# Fitting a minibinder to a bacterial pyridoxamine 5'-phosphate oxidase domain protein

A lysine at the start of a target helix is the landmark of this site, with the binder's tail gathered around both its backbone and its charged side chain. The target is a bacterial pyridoxamine 5'-phosphate oxidase N-terminal domain-containing protein, and its partner is a helical minibinder of 70 residues.

Target sequence: MRWDGFEQACPEIATLARERFAKDEVVLVGTIRRDGSPRISPNECDFAAGRLFVSMMWRSKKALDLLRDPRVVVHSTPSDRMNPGGDIKLYGSVVDERDPAVREAFRDAIRARIDWAPDEPEFHCFSVDVEQAGYVRFSQDTFEIWRWTPDAGFSTELRPND

Starting binder: GMSREERRALVALIREALRANGLKYFSESQQLTEPQFRRFRDSLAEGLRGFSPFAQWLAMSALEDLDPFD

A model of the two together, with the target as the first chain:
């Protein structure tokens, strides 16, 4: 589902992701190479027009992966071994946004953030449709696990860390 | 992350590196011959000295993602 729909369905993970991705400015994006093997790449992201954008440079390898197979994972960047902010994982597919109004909304958002926007048509305007999400945070004595699927909804689990 | 000041400096560095190689867009680096691409990459890496490790990593990762010669 589009980000705004996911946000309504799972505000718990969506709020956490907005805060973390805004703070980090970079996420890890998993894509599928031509031979079916995985690729992981850093990517900036932007929220606008009810979408999570992972827009990419024109014809970059990760963008060509997504044009061939839109399946994607978006993962927060870990900071160190303990990673106190935890790991956020979004699984889904990208939409190649071709509507000029949506593309301009992305350009406005990135321009506001970094004083620069890519020129038309020289970028891939990808947004993420979320199909599954997770969050894992390690604390001193426990694992905290949050899960969301469209069928099961939001759930949490707390496990002892031995 | 990087400060807005460092980001402006990064954008300026990239624009100058592109201009020096007859390019308008970073993606046009894919049209270079392999020796030309390697020289462009090495020149960008040299210009990035003094930038934060995050800025260097982000810029070089972006160029690697454009590299048609892997």
């Amino acid at each position: 589902m589009r980000w705004d729909g996911f946000e309504q369905a799972c505000p718990e993970i969506a709020t956490l992701a907005r805060e973390r991705f805004a703070k980090d400015e970079v996420v890890l994006v998993g894509t599928i190479r031509r031979d079916g093997s995985p690729r992981i790449s850093p990517n900036e992201c932007d929220f606008a027009a009810g979408r999570l954008f992972v827009s990419m440079m024109w014809r970059s390898k990760k963008a060509l992966d997504l044009l061939r197979d839109p399946r994607v994972v978006v993962h927060s960047t870990p900071s160190d071994r303990m990673n106190p902010g935890g790991d956020i994982k979004l699984y889904g597919s990208v939409v190649d946004e071709r509507d000029p109004a949506v593309r301009e909304a992305f350009r406005d958002a990135i321009r506001a953030r970094i004083d620069w926007a890519p020129d038309e048509p020289e970028f891939h305007c990808f947004s993420v449709d979320v199909e599954q999400a997770g969050y894992v945070r390690f604390s001193q004595d426990t694992f905290e696990i949050w899960r969301w699927t469209p069928d099961a909804g939001f759930s949490t689990e707390l496990r002892p860390n031995d | 992350g990087m400060s807005r000041e460092e980001r402006r400096a990064l954008v300026a560095l990239i624009r100058e590196a592109l201009r020096a190689n007859g390019l308008k867009y970073f993606s046009e680096s894919q049209q270079l011959t392999e020796p030309q691409f390697r020289r462009f990459r090495d020149s960008l890496a040299e210009g990035l000295r003094g930038f934060s490790p995050f800025a260097q990593w982000l810029a070089m990762s972006a160029l690697e993602d454009l590299d048609p010669f892997d």

Every structure and every effect on binding described here comes from computation, not experiment.

That lysine is target K61, met by binder E64, D65, D67 and D70. Binder F26 and L66 rest against target M57, while binder F54 and W57 cover target V26. Arginines on the binder's first helix reach the target acids E25, E44 and D115.

Each candidate is made from, and compared with, the best design so far, called the parent.

## D65T and L66V

Predicted binding is weaker with D65T and L66V, so the parent stays. In its fourth helix, D65 hydrogen-bonds to target S60 and the backbone of K61 and K62, and pairs with the charge of K62. L66 lies against target M57 and S60. Threonine and valine both branch close to the backbone and may suit a helix poorly, but the candidate has no reliable pose to check.

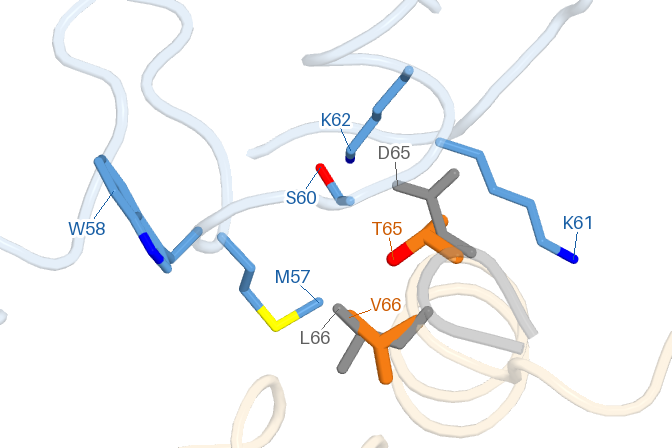
D65T and L66V, with old side chains in gray, new ones in orange, and target M57, S60, K61 and K62 in blue. Dashes in these pictures mark polar contacts in a single prediction; some don't hold up in repeat predictions, and the text doesn't count them.

## R4D

R4D is predicted to be harmful and is dropped. From the first helix, binder R4 forms a salt bridge with target D115 and a hydrogen bond to the backbone of target R113. The candidate cannot be placed with confidence, plausibly because aspartate is short, cannot donate that bond and brings negative charge toward an acid.

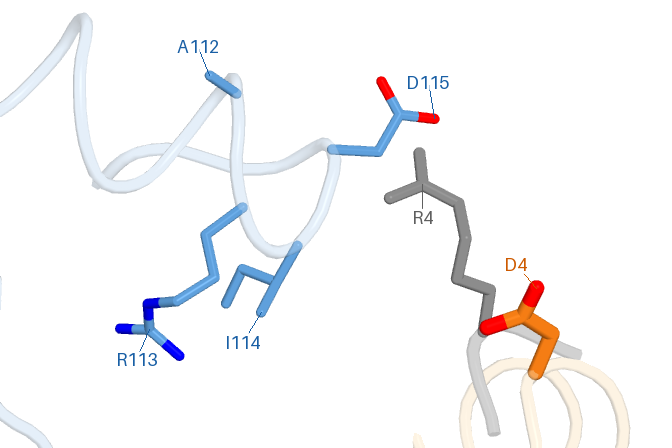
R4D beside target A112, R113, I114 and D115.

## M2I and L58R

Together, M2I and L58R make predicted binding much weaker, and neither is kept. Binder M2, in the opening loop, only grazes target E25, while L58 in the fourth helix lies against target E44. Arginine might seem a natural partner for that acid, yet no dependable pose emerges. Crowding is one possible reason, though the mutations are not tested separately.

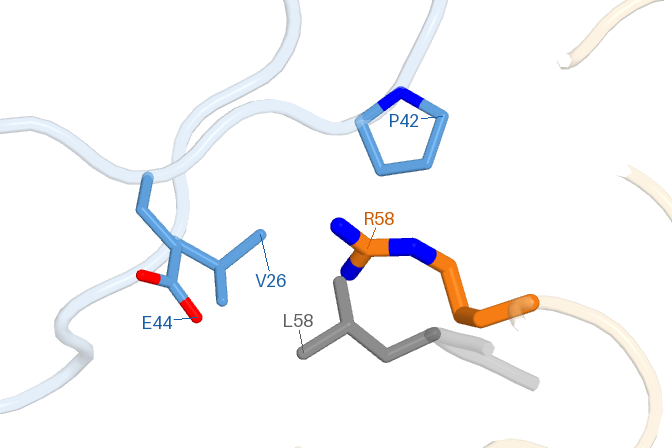
L58R near target V26, P42 and E44.

## A45V, D65S, D67N and F69H

With A45V, D65S, D67N and F69H, predicted binding is stronger, and this candidate becomes the parent. Binder positions 45 (third helix) and 69 (tail) make no lasting target contact before or after. S65 gives up the aspartate's contacts except for a backbone hydrogen bond with target K61, and N67 also keeps its backbone bond to K61. Elsewhere, binder Q30 shifts its hydrogen bond from the backbone of target R59 to that of W58. These contacts do not explain the gain, and no single mutation can claim it.

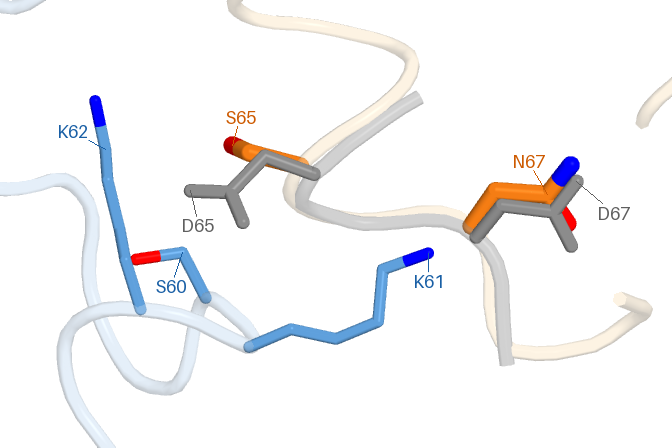
D65S and D67N alongside target S60, K61 and K62.

## R4N and S27M

The pair R4N and S27M is predicted to be very harmful, leaving the parent in place. There, binder R4 bonds to the backbone of target A112 and R113 and pairs with D115. Binder S27, in the second helix, touches target W58 and hydrogen-bonds to E122. Asparagine lacks arginine's reach and methionine lacks serine's hydroxyl, so either could underlie the candidate's failure to find a clear pose.

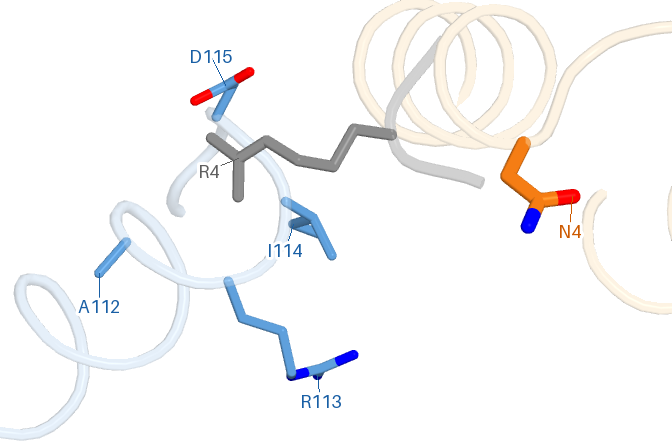
R4N, laid onto the parent's pose, with target A112, R113, I114 and D115.

## L58I and L66M

L58I and L66M leave predicted binding about the same and are not carried forward. Binder position 58 trades its contact with target E44 for one with V26, M66 covers target M57 and S60 as leucine does, and binder Q30 returns to the backbone of target R59. Both mutated positions seem to accept another hydrophobic side chain of similar size.

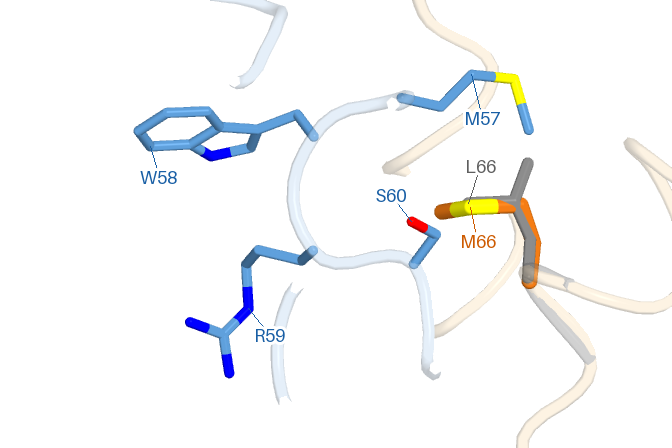
L66M next to target M57, W58, R59 and S60.

## Q30E and F54M

Predicted binding is far weaker with Q30E and F54M, and both are discarded. In the parent's second helix, Q30 hydrogen-bonds to the backbone of target W58; in its fourth, F54 sits on target V26. Glutamate loses the amide's ability to donate a hydrogen bond, and methionine replaces a flat ring with a flexible chain. Either loss could matter, and the new pose is too uncertain to interpret.

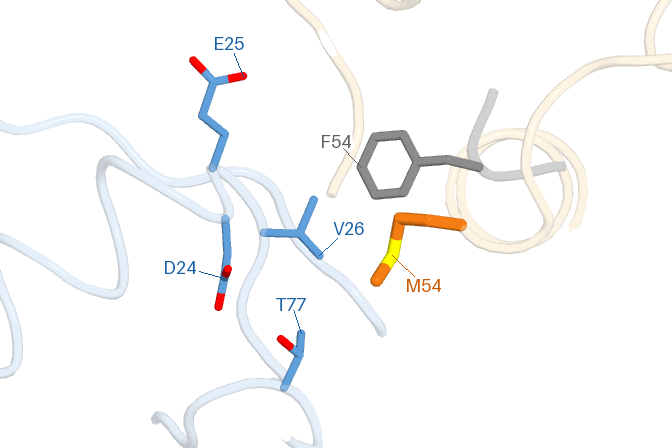
F54M with target D24, E25, V26 and T77.

## R4V, R15H, S27D and L66A

Combining R4V, R15H, S27D and L66A is predicted to be very harmful, so the parent stands. With no trustworthy pose, only the old contacts offer clues. Valine cannot make the polar bonds of binder R4, D27 could repel target E122, and alanine offers less surface to target M57. Binder R15 merely brushes target W116 in the parent. The damage cannot be divided among the mutations.

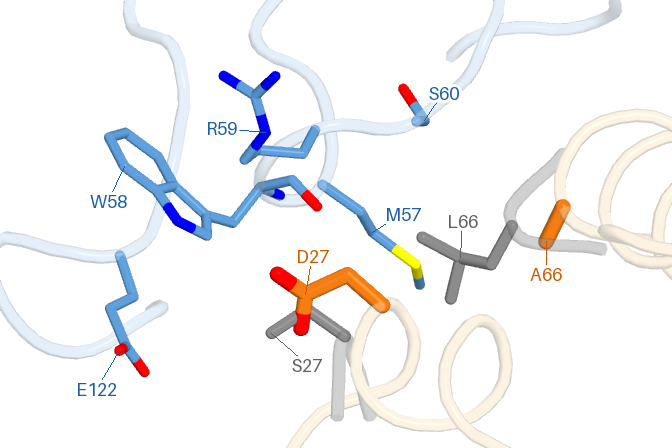
S27D and L66A among target M57, W58, R59, S60 and E122.

## V11I

V11I gives stronger predicted binding and joins the parent. This first-helix position lies against target W116 both before and after. Isoleucine adds one carbon, which probably fills the space beside the broad tryptophan ring more snugly. Because the mutation comes alone, the credit is its own.

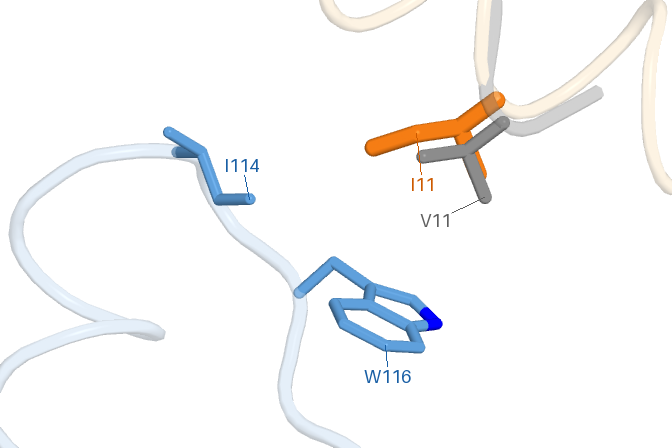
V11I beside target I114 and W116.

## F26L

F26L is predicted to be harmless but brings no gain, so the parent keeps F26. Both side chains reach from the second helix to target M57, which suggests that this contact depends more on hydrophobic bulk than on an aromatic ring.

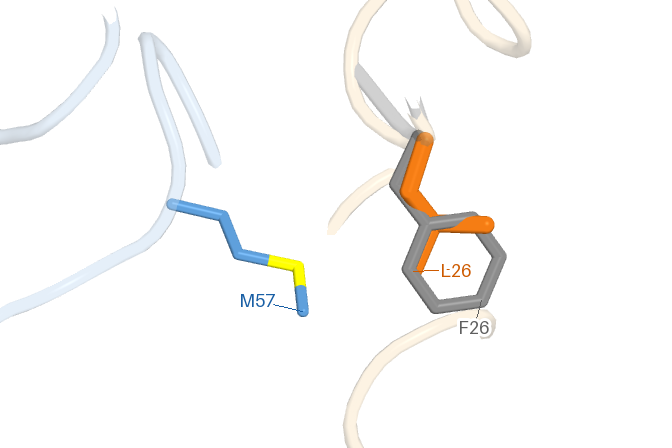
F26L next to target M57.

## R15A

Predicted binding becomes much weaker with R15A, and the arginine stays. Binder R15, on the first helix, has only a glancing contact with target W116, yet the alanine candidate has no well-defined pose. That contact does not explain so large an effect. Longer-range attraction to the target's acidic loop, which includes D119 and E120, is one possibility.

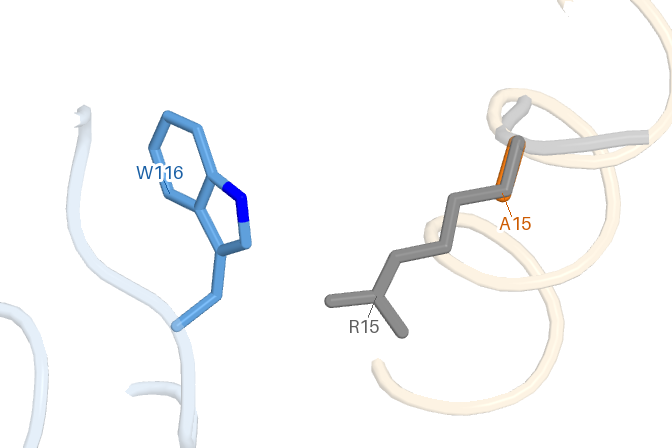
R15A near target W116.

## G1K

G1K makes little difference to predicted binding and is not adopted. The binder's first residue goes from skimming target D24 and E25 to resting against E25. Lysine suits an acidic neighborhood, but no salt bridge appears, and a chain end may be too mobile to contribute much.

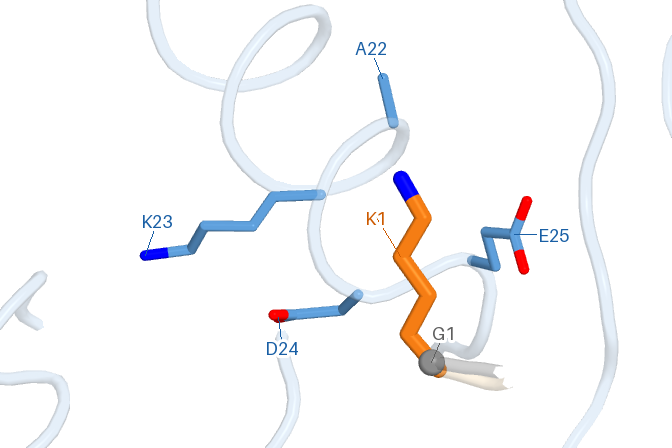
G1K with target A22, K23, D24 and E25.

## D70E

Predicted binding is essentially unchanged by D70E, and the parent remains. At the end of the binder's tail, D70 leans on target K61 and forms a salt bridge with it, whereas the longer E70 hardly meets it. This terminal charge pair therefore appears dispensable, perhaps because water competes for it.

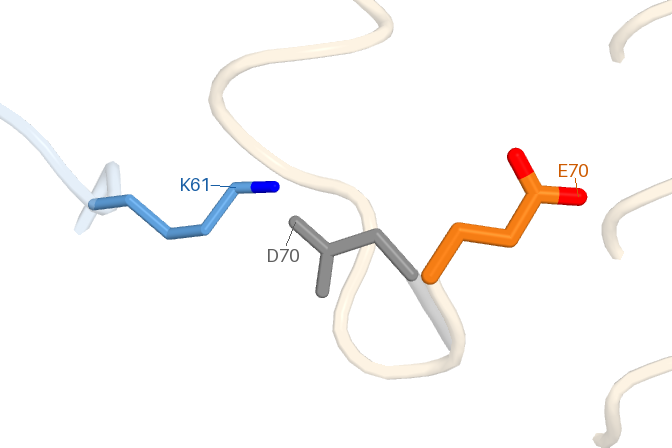
D70E beside target K61.

## R49Q and S65D

R49Q with S65D is predicted to be neutral, and the pair is set aside. Binder position 49, in a loop, has no persistent target contact in either form. Restoring D65 recovers hydrogen bonds to target S60 and the backbone of K61 and K62, along with packing against those residues. A richer set of contacts need not mean stronger predicted binding.

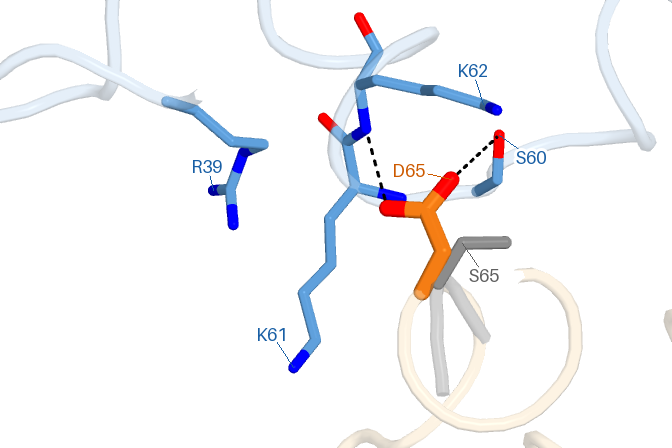
S65D with target R39, S60, K61 and K62.

## M2L, S27A, L58R and N67L

The candidate carrying M2L, S27A, L58R and N67L has far weaker predicted binding and is dropped. Its position on the target is unresolved. S27A removes the hydroxyl that bonds to target E122, and L58R again puts a long, charged side chain where leucine meets target E44. Binder M2 scarcely contacts target E25, and N67 binds target K61 through its backbone, so those changes look less suspect, though none is isolated.

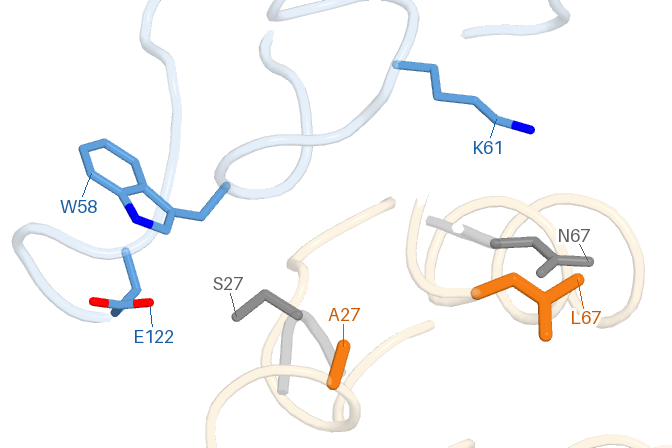
S27A and N67L, laid onto the parent's pose, with target W58, K61 and E122.

## S29V and S65D

S29V and S65D together are predicted to be helpful, making this the new parent. Binder D65 regains its hydrogen bonds around target S60, K61 and K62, while position 29 in the second helix has no stable target contact as either residue.

Other contacts rearrange. Binder R15 gains a salt bridge with target D119, and binder Y25 moves from target E122 onto E120 and P121. Binder R4 loses its salt bridge with target D115, and binder S27 its bond to target E122. Since S65D brings no gain alongside R49Q, V29 may help by adjusting how the second helix sits, but it is never tested alone.

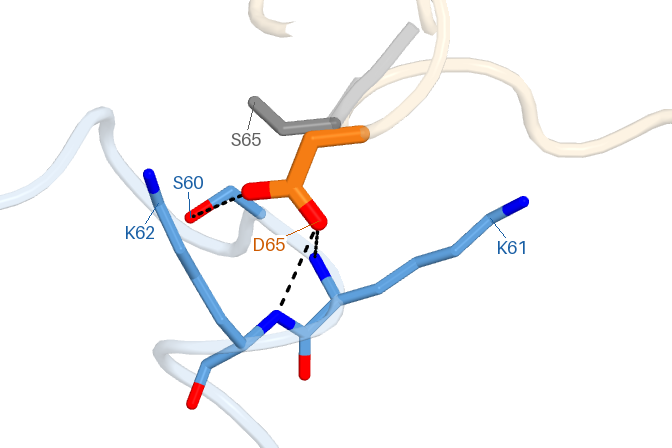
S65D alongside target S60, K61 and K62.

## D42N

Predicted binding holds level with D42N, which is not retained. Neither aspartate nor asparagine at this third-helix position keeps contact with the target, so removing the charge probably goes unnoticed at the interface.

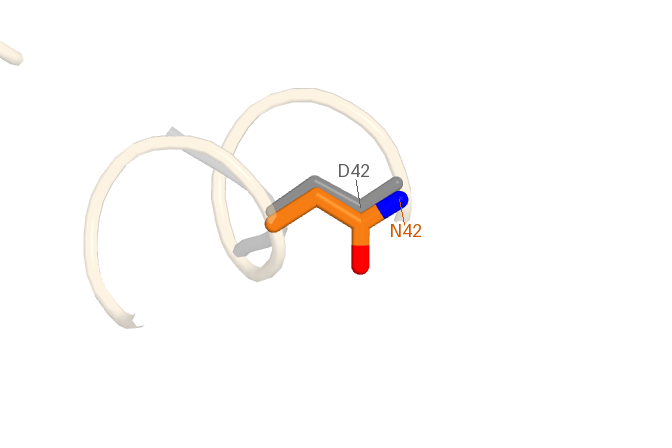
D42N, with no target residue close enough to be drawn.

## What this target wants from a binder

The best design is the candidate made with S29V and S65D. It differs from the start by V11I, S29V, A45V, D67N and F69H, with position 65 back at aspartate. Its predicted binding is much stronger than the starting binder's, and its interface is modelled with confidence.

Final binder: GMSREERRALIALIREALRANGLKYFSEVQQLTEPQFRRFRDSLVEGLRGFSPFAQWLAMSALEDLNPHD

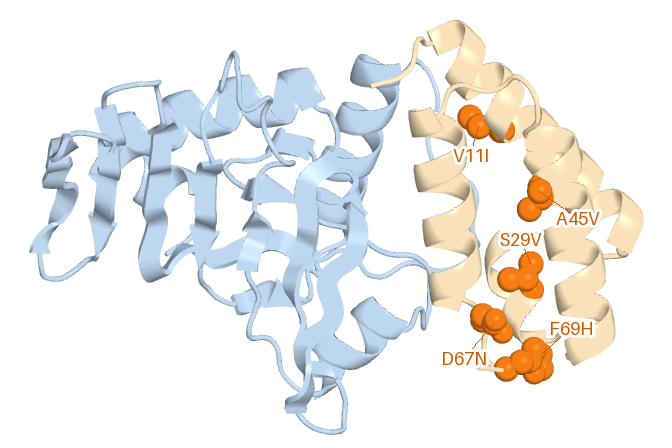
The final complex, with the target in pale blue, the binder in pale orange and side chains that differ from the start as orange spheres.

Along the binder's first helix, the predictions favor arginines flanking a hydrophobic residue. Binder R4 bonds to the backbone of target A112 and R113, R7 pairs with target E44, I11 covers target W116, and R15 pairs with target D119. Single mutations support R4, I11 and R15, making these the clearest lessons.

Target M57 calls for hydrophobic partners, with phenylalanine or leucine at binder position 26 and leucine or methionine at 66. Nearby, the models favor neutral hydrogen-bonding side chains: binder S27 meets target E120, and Q30 meets the backbone of target W58. Binder Y25 lies along target D119 to P121.

On the fourth helix, binder F54 and W57 cover target V26, with W57 extending to target L28 and P42. Target K61 is held largely through the binder's backbone at positions 64, 65 and 67. Aspartate and serine at 65 both appear in improved candidates.

The predictions argue against an acid at binder position 4 and against trimming R15 to alanine. More tentatively, because these mutations come only in combinations, they disfavor arginine at 58, acids at 27 or 30, losing the ring at 54 and shrinking the side chain at 66.